Target, a protein from a Megasphaera toxin-antitoxin system: MVALNKLKGKFVEQGKTYADAAKALGCSRSSIAHKMNGRVAITCDDAILFSELLSLTPAEKIDIFGL

Starting design, a 94-residue minibinder: PEEERKEIIEEFKELIFKAKMLVIIFIQLNLTGKASKALKIMLKAIKKVLKVLGDPEKARKAIKDLKKAIKDFKKILKKKLKKQAKKKKKKKNQ

Modelled complex:
């Protein structure tokens, strides 16, 4: 289970937007919004790209992605 | 029987998600030694599940072994993270 509120917090902390995420993931901003509100599942590929975009530490990956 | 297979496949998919993310952490931490051994054990367990997916009884056994391998690998990664965090704090305080 992905901790969506923590993931949202990383966007603010790192100065990234959903537009940045859309570019990184190769999808629409609307798709990013649906993933971030839990309407669409975050895949492993999504998690990898979010990790790179937001410069997530190993500890943050474990915490945010419920590893 | 179809529902049982679906359950096994879905559980395996979830375990693969965890395993992949843990491998990324392993690489990010540039680990060796015990962590590399635990990684090899986990990879062997994944291969075993793939080999026996057609046999529900064997697949459930292999998934149980995979869960243990993931847990053991994760435990080692978390210990290494704790050690690296302590070293960073000592360096900053110097």
């Amino acid at each position: 289970m992905v901790a969506l509120n923590k993931l949202k917090g990383k966007f603010v902390e790192q100065g990234k937007t959903y537009a940045d995420a859309a570019k990184a993931l190769g999808c629409s901003r609307s798709s990013i919004a649906h993933k971030m509100n839990g309407r669409v599942a975050i895949t492993c590929d999504d998690a990898i790209l979010f990790s790179e975009l937001l410069s997530l530490t190993p500890a943050e990956k474990i915490d945010i992605f419920g590893l | 029987p179809e529902e049982e297979r679906k359950e096994i496949i879905e559980e395996f998919k979830e375990l693969i998600f965890k395993a992949k993310m843990l491998v990324i952490i392993f690489i990010q931490l540039n680990l060796t030694g015990k962590a590399s051994k635990a990684l090899k054990i986990m990879l062997k367990a994944i291969k075993k599940v793939l080999k026996v997916l057609g046999d529900p009884e064997k697949a459930r056994k292999a998934i149980k072994d995979l869960k243990k391998a993931i847990k053991d690998f994760k435990k080692i990664l978390k210990k290494k993270l704790k050690k690296q965090a302590k070293k960073k704090k000592k360096k900053k305080n110097q």

The site is a largely hydrophobic patch on the target, running from Thr43, Cys44, Ala47 and Ile48 through Pro58, Lys61 and Ile62 to Phe65 and the C-terminal Leu67. The binder's first helix lies across it, presenting Phe17, Lys20, Met21, Leu22, Ile24, Ile25, Gln28 and Leu29, while its third helix adds Lys74 and Leu81. All structures and outcomes here come from prediction, and none is measured. Every change is made in the binder, and each step is compared with the parent sequence, the best design up to that point.

Step 1 combines F17L and L22N, and the variant ranks far worse. In the parent, the binder's Phe17 rests against the target's Thr43, Cys44 and Leu67, and Leu22 also touches Leu67. The variant has no reliable placement on the target. A lost ring and a polar amide beside a hydrophobic residue could each be responsible.

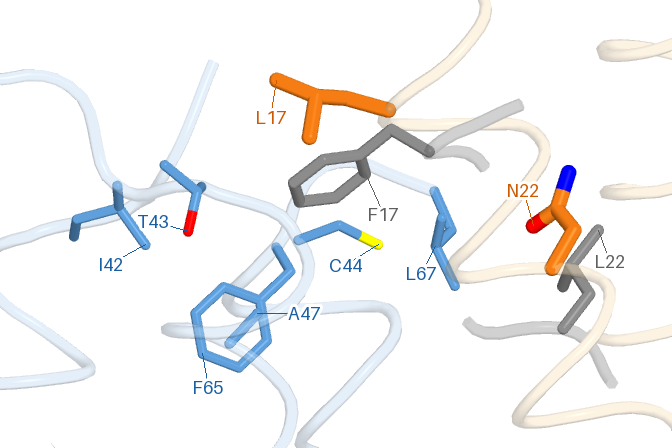
F17L and L22N near the target's Thr43, Cys44 and Leu67, with old side chains in gray, new ones in orange and target residues in blue. The close-ups each come from a single predicted structure, whose polar contacts are dashed; only those that persist from model to model count as bonds in the text.

Step 2 tries L22I with Q28Y. The predicted effect is strongly negative, and the pose becomes uncertain. The binder's Gln28 normally touches the target's Pro58 and hydrogen-bonds to Lys61, an arrangement a bulky tyrosine may not reproduce. Isoleucine keeps position 22 hydrophobic but alters its shape, so it may share the blame.

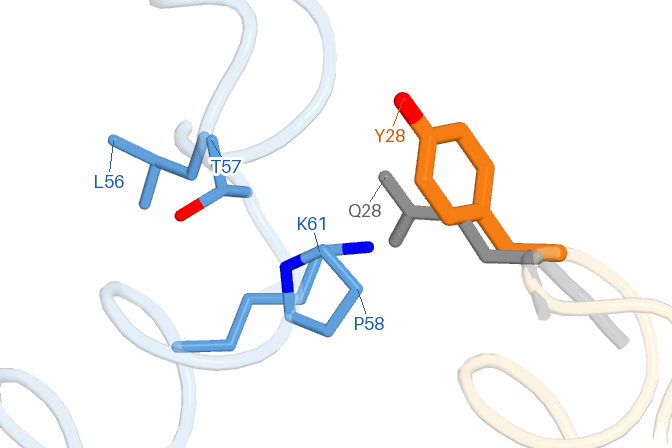
Q28Y by the target's Pro58 and Lys61, with the variant laid onto the parent's pose.

With M21Y and K74L, step 3 ranks far worse. The binder's Met21 sits centrally, reaching the target's Cys44, Ala47, Phe65 and Leu67, while Lys74 hydrogen-bonds to the Leu67 backbone. No dependable complex is predicted. Tyrosine may be too rigid for the space methionine fills, and leucine's side chain cannot donate a hydrogen bond.

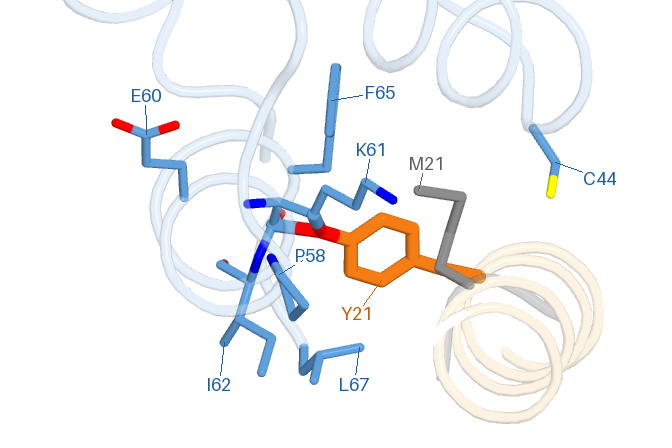
M21Y among the target's Cys44, Ile62, Phe65 and Leu67.

Step 4 makes K74R and L81I in the third helix, and the design ranks better. The binder's Ile81 keeps leucine's contact with the target's Pro58 and adds Ala59. Arg74 still lies against Leu67, though the backbone hydrogen bond is not seen in this model. Broader packing at 81 is a plausible reason, but neither change is tested alone. Both carry forward into the new parent sequence.

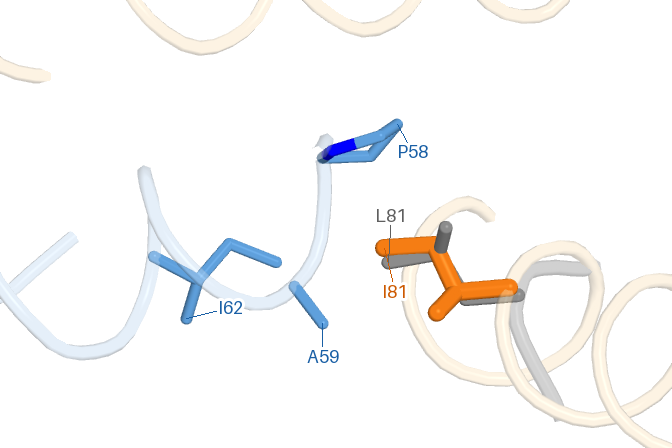
L81I beside the target's Pro58, Ala59 and Ile62.

In step 5, F17Y and L29H have a large negative predicted effect. The binder's Phe17 was against the target's Thr43, Cys44 and Leu67, and Leu29 against Pro58. Both replacements bring polar groups to these contacts, which may be why the variant cannot be placed with confidence.

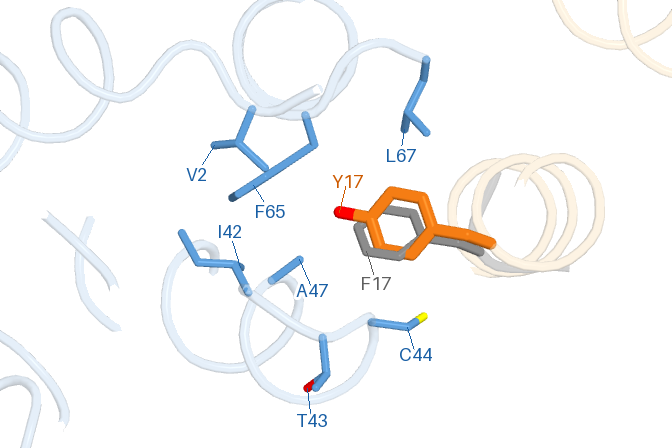
F17Y near the target's Thr43, Cys44, Phe65 and Leu67.

Step 6 pairs L29P with R74K and ranks far worse, with no trustworthy pose. Lysine at binder position 74 already met the target's Leu67 in the starting design, so proline is the likelier cause. It replaces a leucine that touches the target's Pro58, and it lacks the backbone NH that helps hold a helix together.

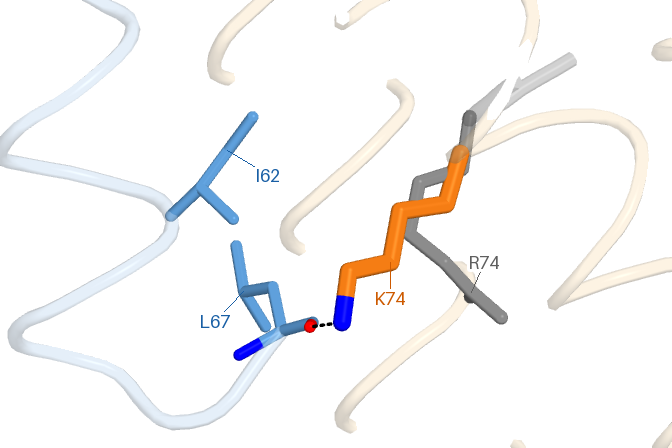
R74K next to the target's Ile62 and Leu67.

For K20E and I25N, step 7, the predicted effect is sharply negative and the binding mode is unresolved. The binder's Ile25 spans the target's Pro58, Lys61 and Ile62, a nonpolar contact that probably suits asparagine poorly. Lys20 leans on the target's Cys44, and reversing its charge near the target's Asp45 could add repulsion.

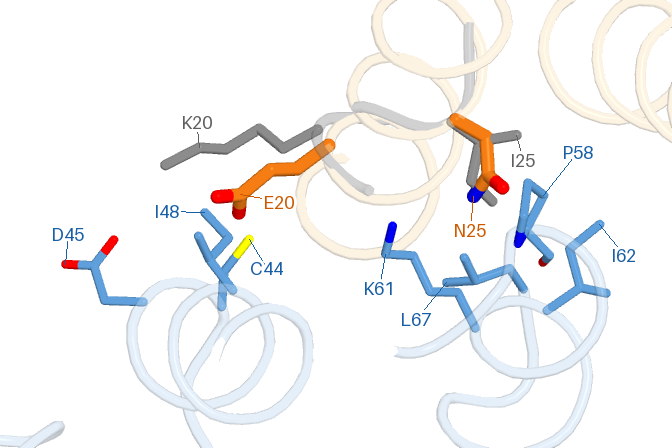
I25N and K20E near the target's Cys44, Asp45, Pro58 and Ile62, with the variant overlaid on the parent's pose.

Step 8 introduces M21N and L29A, which together rank far worse. Both shorten binder side chains, one over the target's Cys44, Ala47, Phe65 and Leu67 and the other at Pro58. The loss of a convincing pose is consistent with too little hydrophobic surface remaining, though the two contributions cannot be separated.

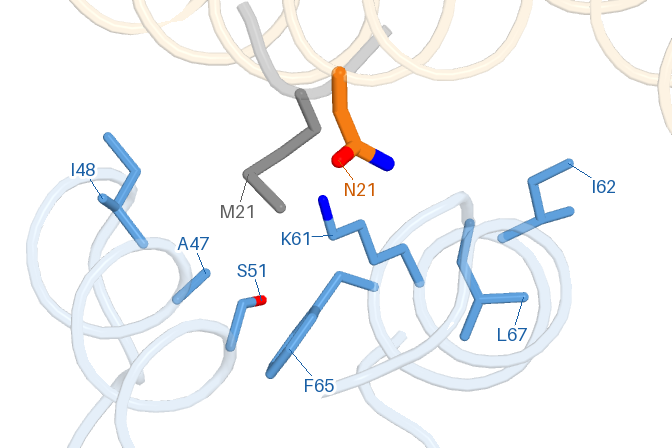
M21N facing the target's Ala47, Ile62, Phe65 and Leu67.

Step 9 is F17V alone, and it ranks far worse. This one change leaves the binder without a reliable position. Valine is hydrophobic, but it is probably too short to bridge the target's Thr43, Cys44 and Leu67 as the ring does, and it is also a weaker helix former.

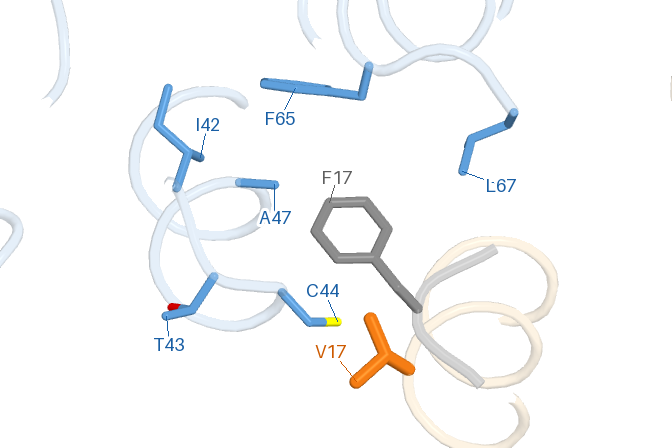
F17V by the target's Thr43, Cys44, Ala47 and Leu67.

Step 10 makes Q28E, and the predicted effect is positive. The binder's Glu28 keeps glutamine's contact with the target's Pro58, while the hydrogen bond to Lys61 becomes a salt bridge. The two side chains have nearly the same shape, so the gain most likely comes from the complementary charge. This becomes the parent sequence. In its model, the binder's Phe17 also reaches the target's Ala47 and Phe65, Arg74 hydrogen-bonds to the Leu67 backbone, Lys18 touches Leu67, and Lys78 touches Ile62.

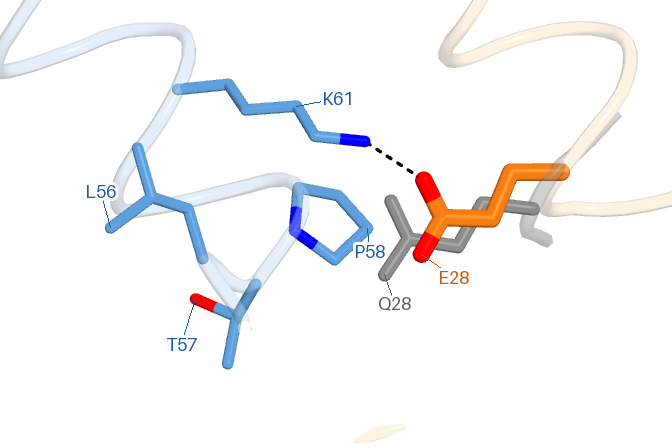
Q28E beside the target's Pro58 and Lys61.

Step 11, I25L with Q94N, ranks worse. The binder's C-terminal residue 94 has no lasting contact in either form, which points toward position 25. Leu25 still meets the target's Pro58, Lys61 and Ile62, but three neighboring binder residues lose contacts: Phe17 with Ala47, Met21 with Phe65, and Glu28 with Pro58. Leucine's different branching may shift how the whole helix sits.

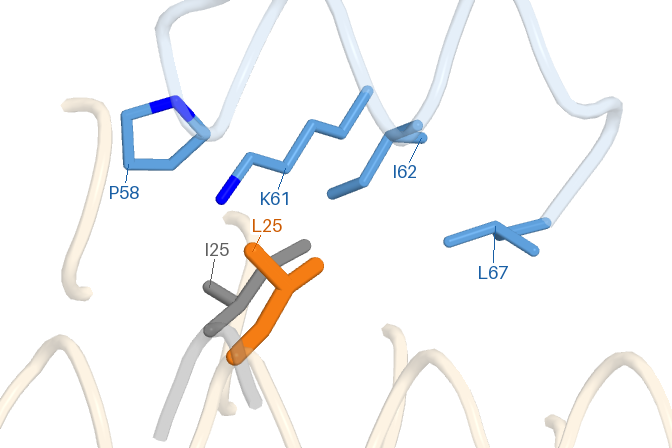
I25L against the target's Pro58, Lys61 and Ile62.

L66G, in step 12, ranks about level with the parent, which is kept. Position 66 in the binder's third helix has no steady contact with the target before or after. Glycine usually destabilizes a helix, so a neutral prediction says little about the cost to folding.

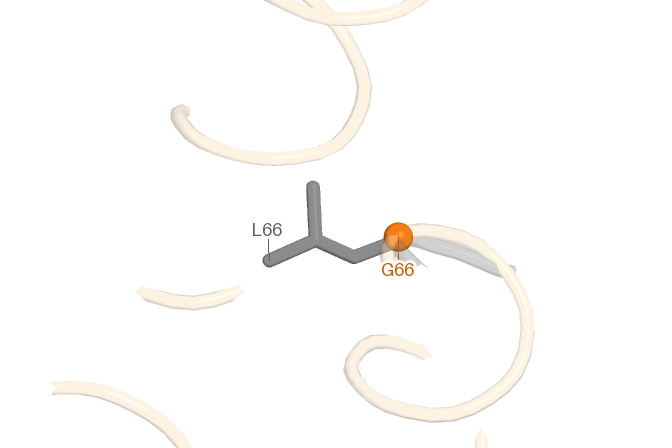
L66G, with no target residue close enough to be drawn.

Step 13 tests R74Y, and the predicted effect is negative. The binder's Tyr74 touches both Ile62 and Leu67 on the target, but the hydrogen bond to the Leu67 backbone disappears, as does the contact between the binder's Lys78 and Ile62. The ring seems to take over that neighbor's packing while giving up a positive charge near the end of the target chain.

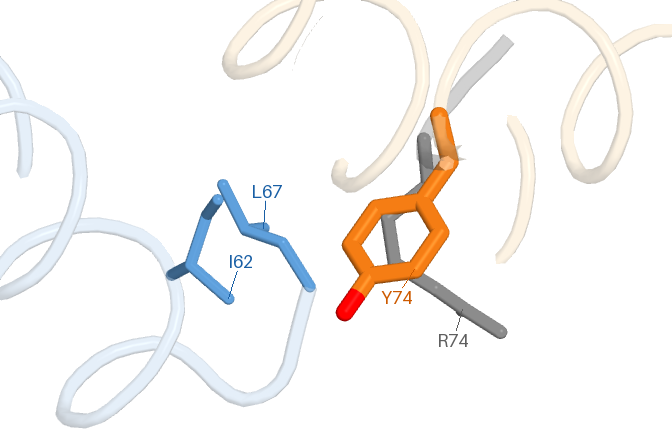
R74Y near the target's Ile62 and Leu67.

With F17M, step 14 ranks far worse. The binder's Phe17 covers the target's Thr43, Cys44, Ala47, Phe65 and Leu67, whereas methionine holds only Cys44. Further along the helix, Glu28 also loses its contact with the target's Pro58. As with valine, hydrophobicity alone falls short, which suggests that this spot needs the broad, flat ring.

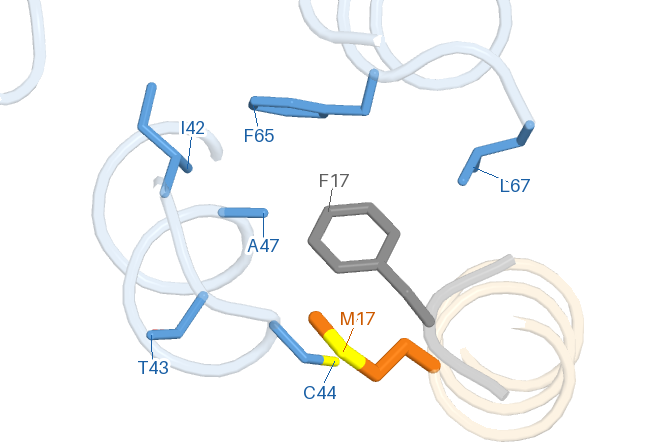
F17M among the target's Thr43, Cys44, Ala47, Phe65 and Leu67.

Step 15 combines E14F and I70K, with an essentially neutral predicted effect. Neither binder position had a steady contact before. Now Phe14 touches the target's Met1, Lys70 hydrogen-bonds to the Leu67 backbone, and the binder's Lys18 bonds to the backbone of Gly66. However, Phe17 loses the target's Phe65 and Leu67, and Lys78 loses Ile62. Gains at the rim appear to be offset by lost packing, and the parent stays.

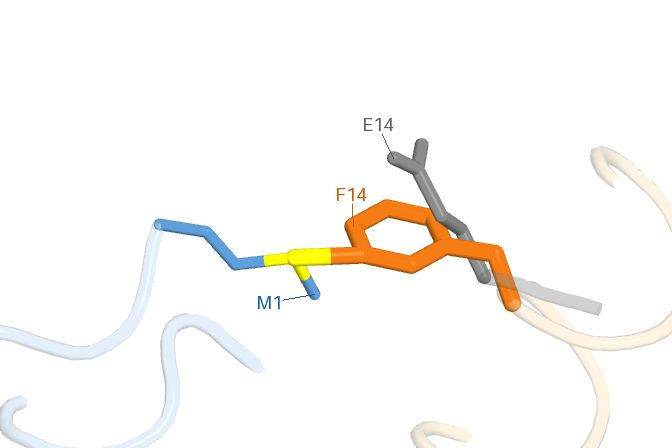
E14F next to the target's Met1.

In step 16, I81T ranks worse. The binder's Thr81 touches the same target residues as isoleucine, Pro58 and Ala59, so the contacts do not explain the drop. A smaller, more polar side chain may simply cover them less well.

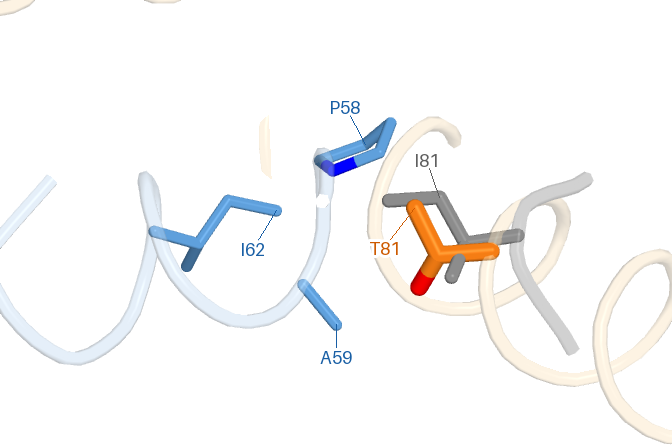
I81T beside the target's Pro58, Ala59 and Ile62.

Step 17 puts I81R at the same position, and the predicted effect is strongly negative. Arginine retains the target's Ala59 but lets go of Pro58, and the binder's Glu28 loses Pro58 too. Together with threonine, this suggests that the proline is best covered by a compact nonpolar side chain.

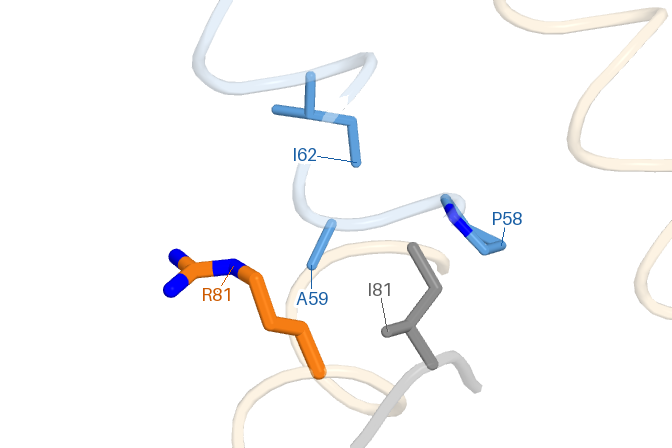
I81R near the target's Pro58, Ala59 and Ile62.

Step 18 pairs E14F with K18Q and ranks worse. The binder's Phe14 only grazes the target's Met1. Gln18 hydrogen-bonds to the target's Gly66 backbone, replacing the packing of Lys18 on Leu67. That exchange, or the lost positive charge, may account for the result, although K18Q is not tested by itself.

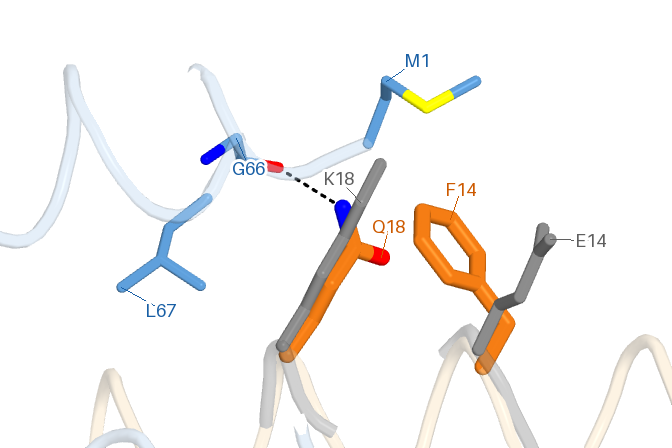
K18Q and E14F by the target's Met1, Gly66 and Leu67.

The best design is the one from step 10, carrying Q28E, K74R and L81I. It ranks far better than the starting design, and its interface is predicted with confidence.

Final sequence: PEEERKEIIEEFKELIFKAKMLVIIFIELNLTGKASKALKIMLKAIKKVLKVLGDPEKARKAIKDLKKAIKDFRKILKKKIKKQAKKKKKKKNQ

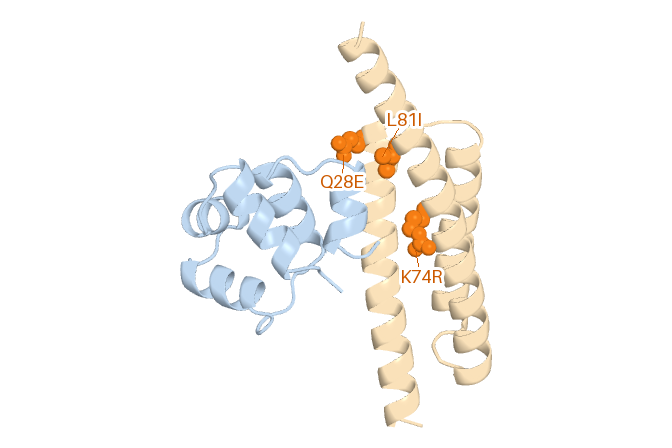
The final complex, with the target in pale blue, the binder in pale orange and the side chains that differ from the start as orange spheres.

For this target, the predictions favor a helix that lays closely fitted hydrophobic side chains along the patch. The clearest need is phenylalanine at binder position 17, covering the target's Thr43, Cys44, Ala47, Phe65 and Leu67. Flexible Met21 and branched Ile25 continue the stripe toward the target's Pro58 and Ile62, flanked by Leu22 and Ile24, although changes at 21, 22 and 25 are tested only in pairs and 24 is untested. Compact, nonpolar Ile81 suits the target's Pro58 and Ala59. At the edges, the models favor glutamate at 28 opposite the target's Lys61, and a long, positive hydrogen-bond donor at 74, here arginine, beside Leu67. They disfavor valine or methionine at 17, tyrosine at 74, polar or charged residues at 81 and, less certainly, polar substitutions or proline along the contact helix. New rim contacts bring no predicted gain when central packing is lost along the way.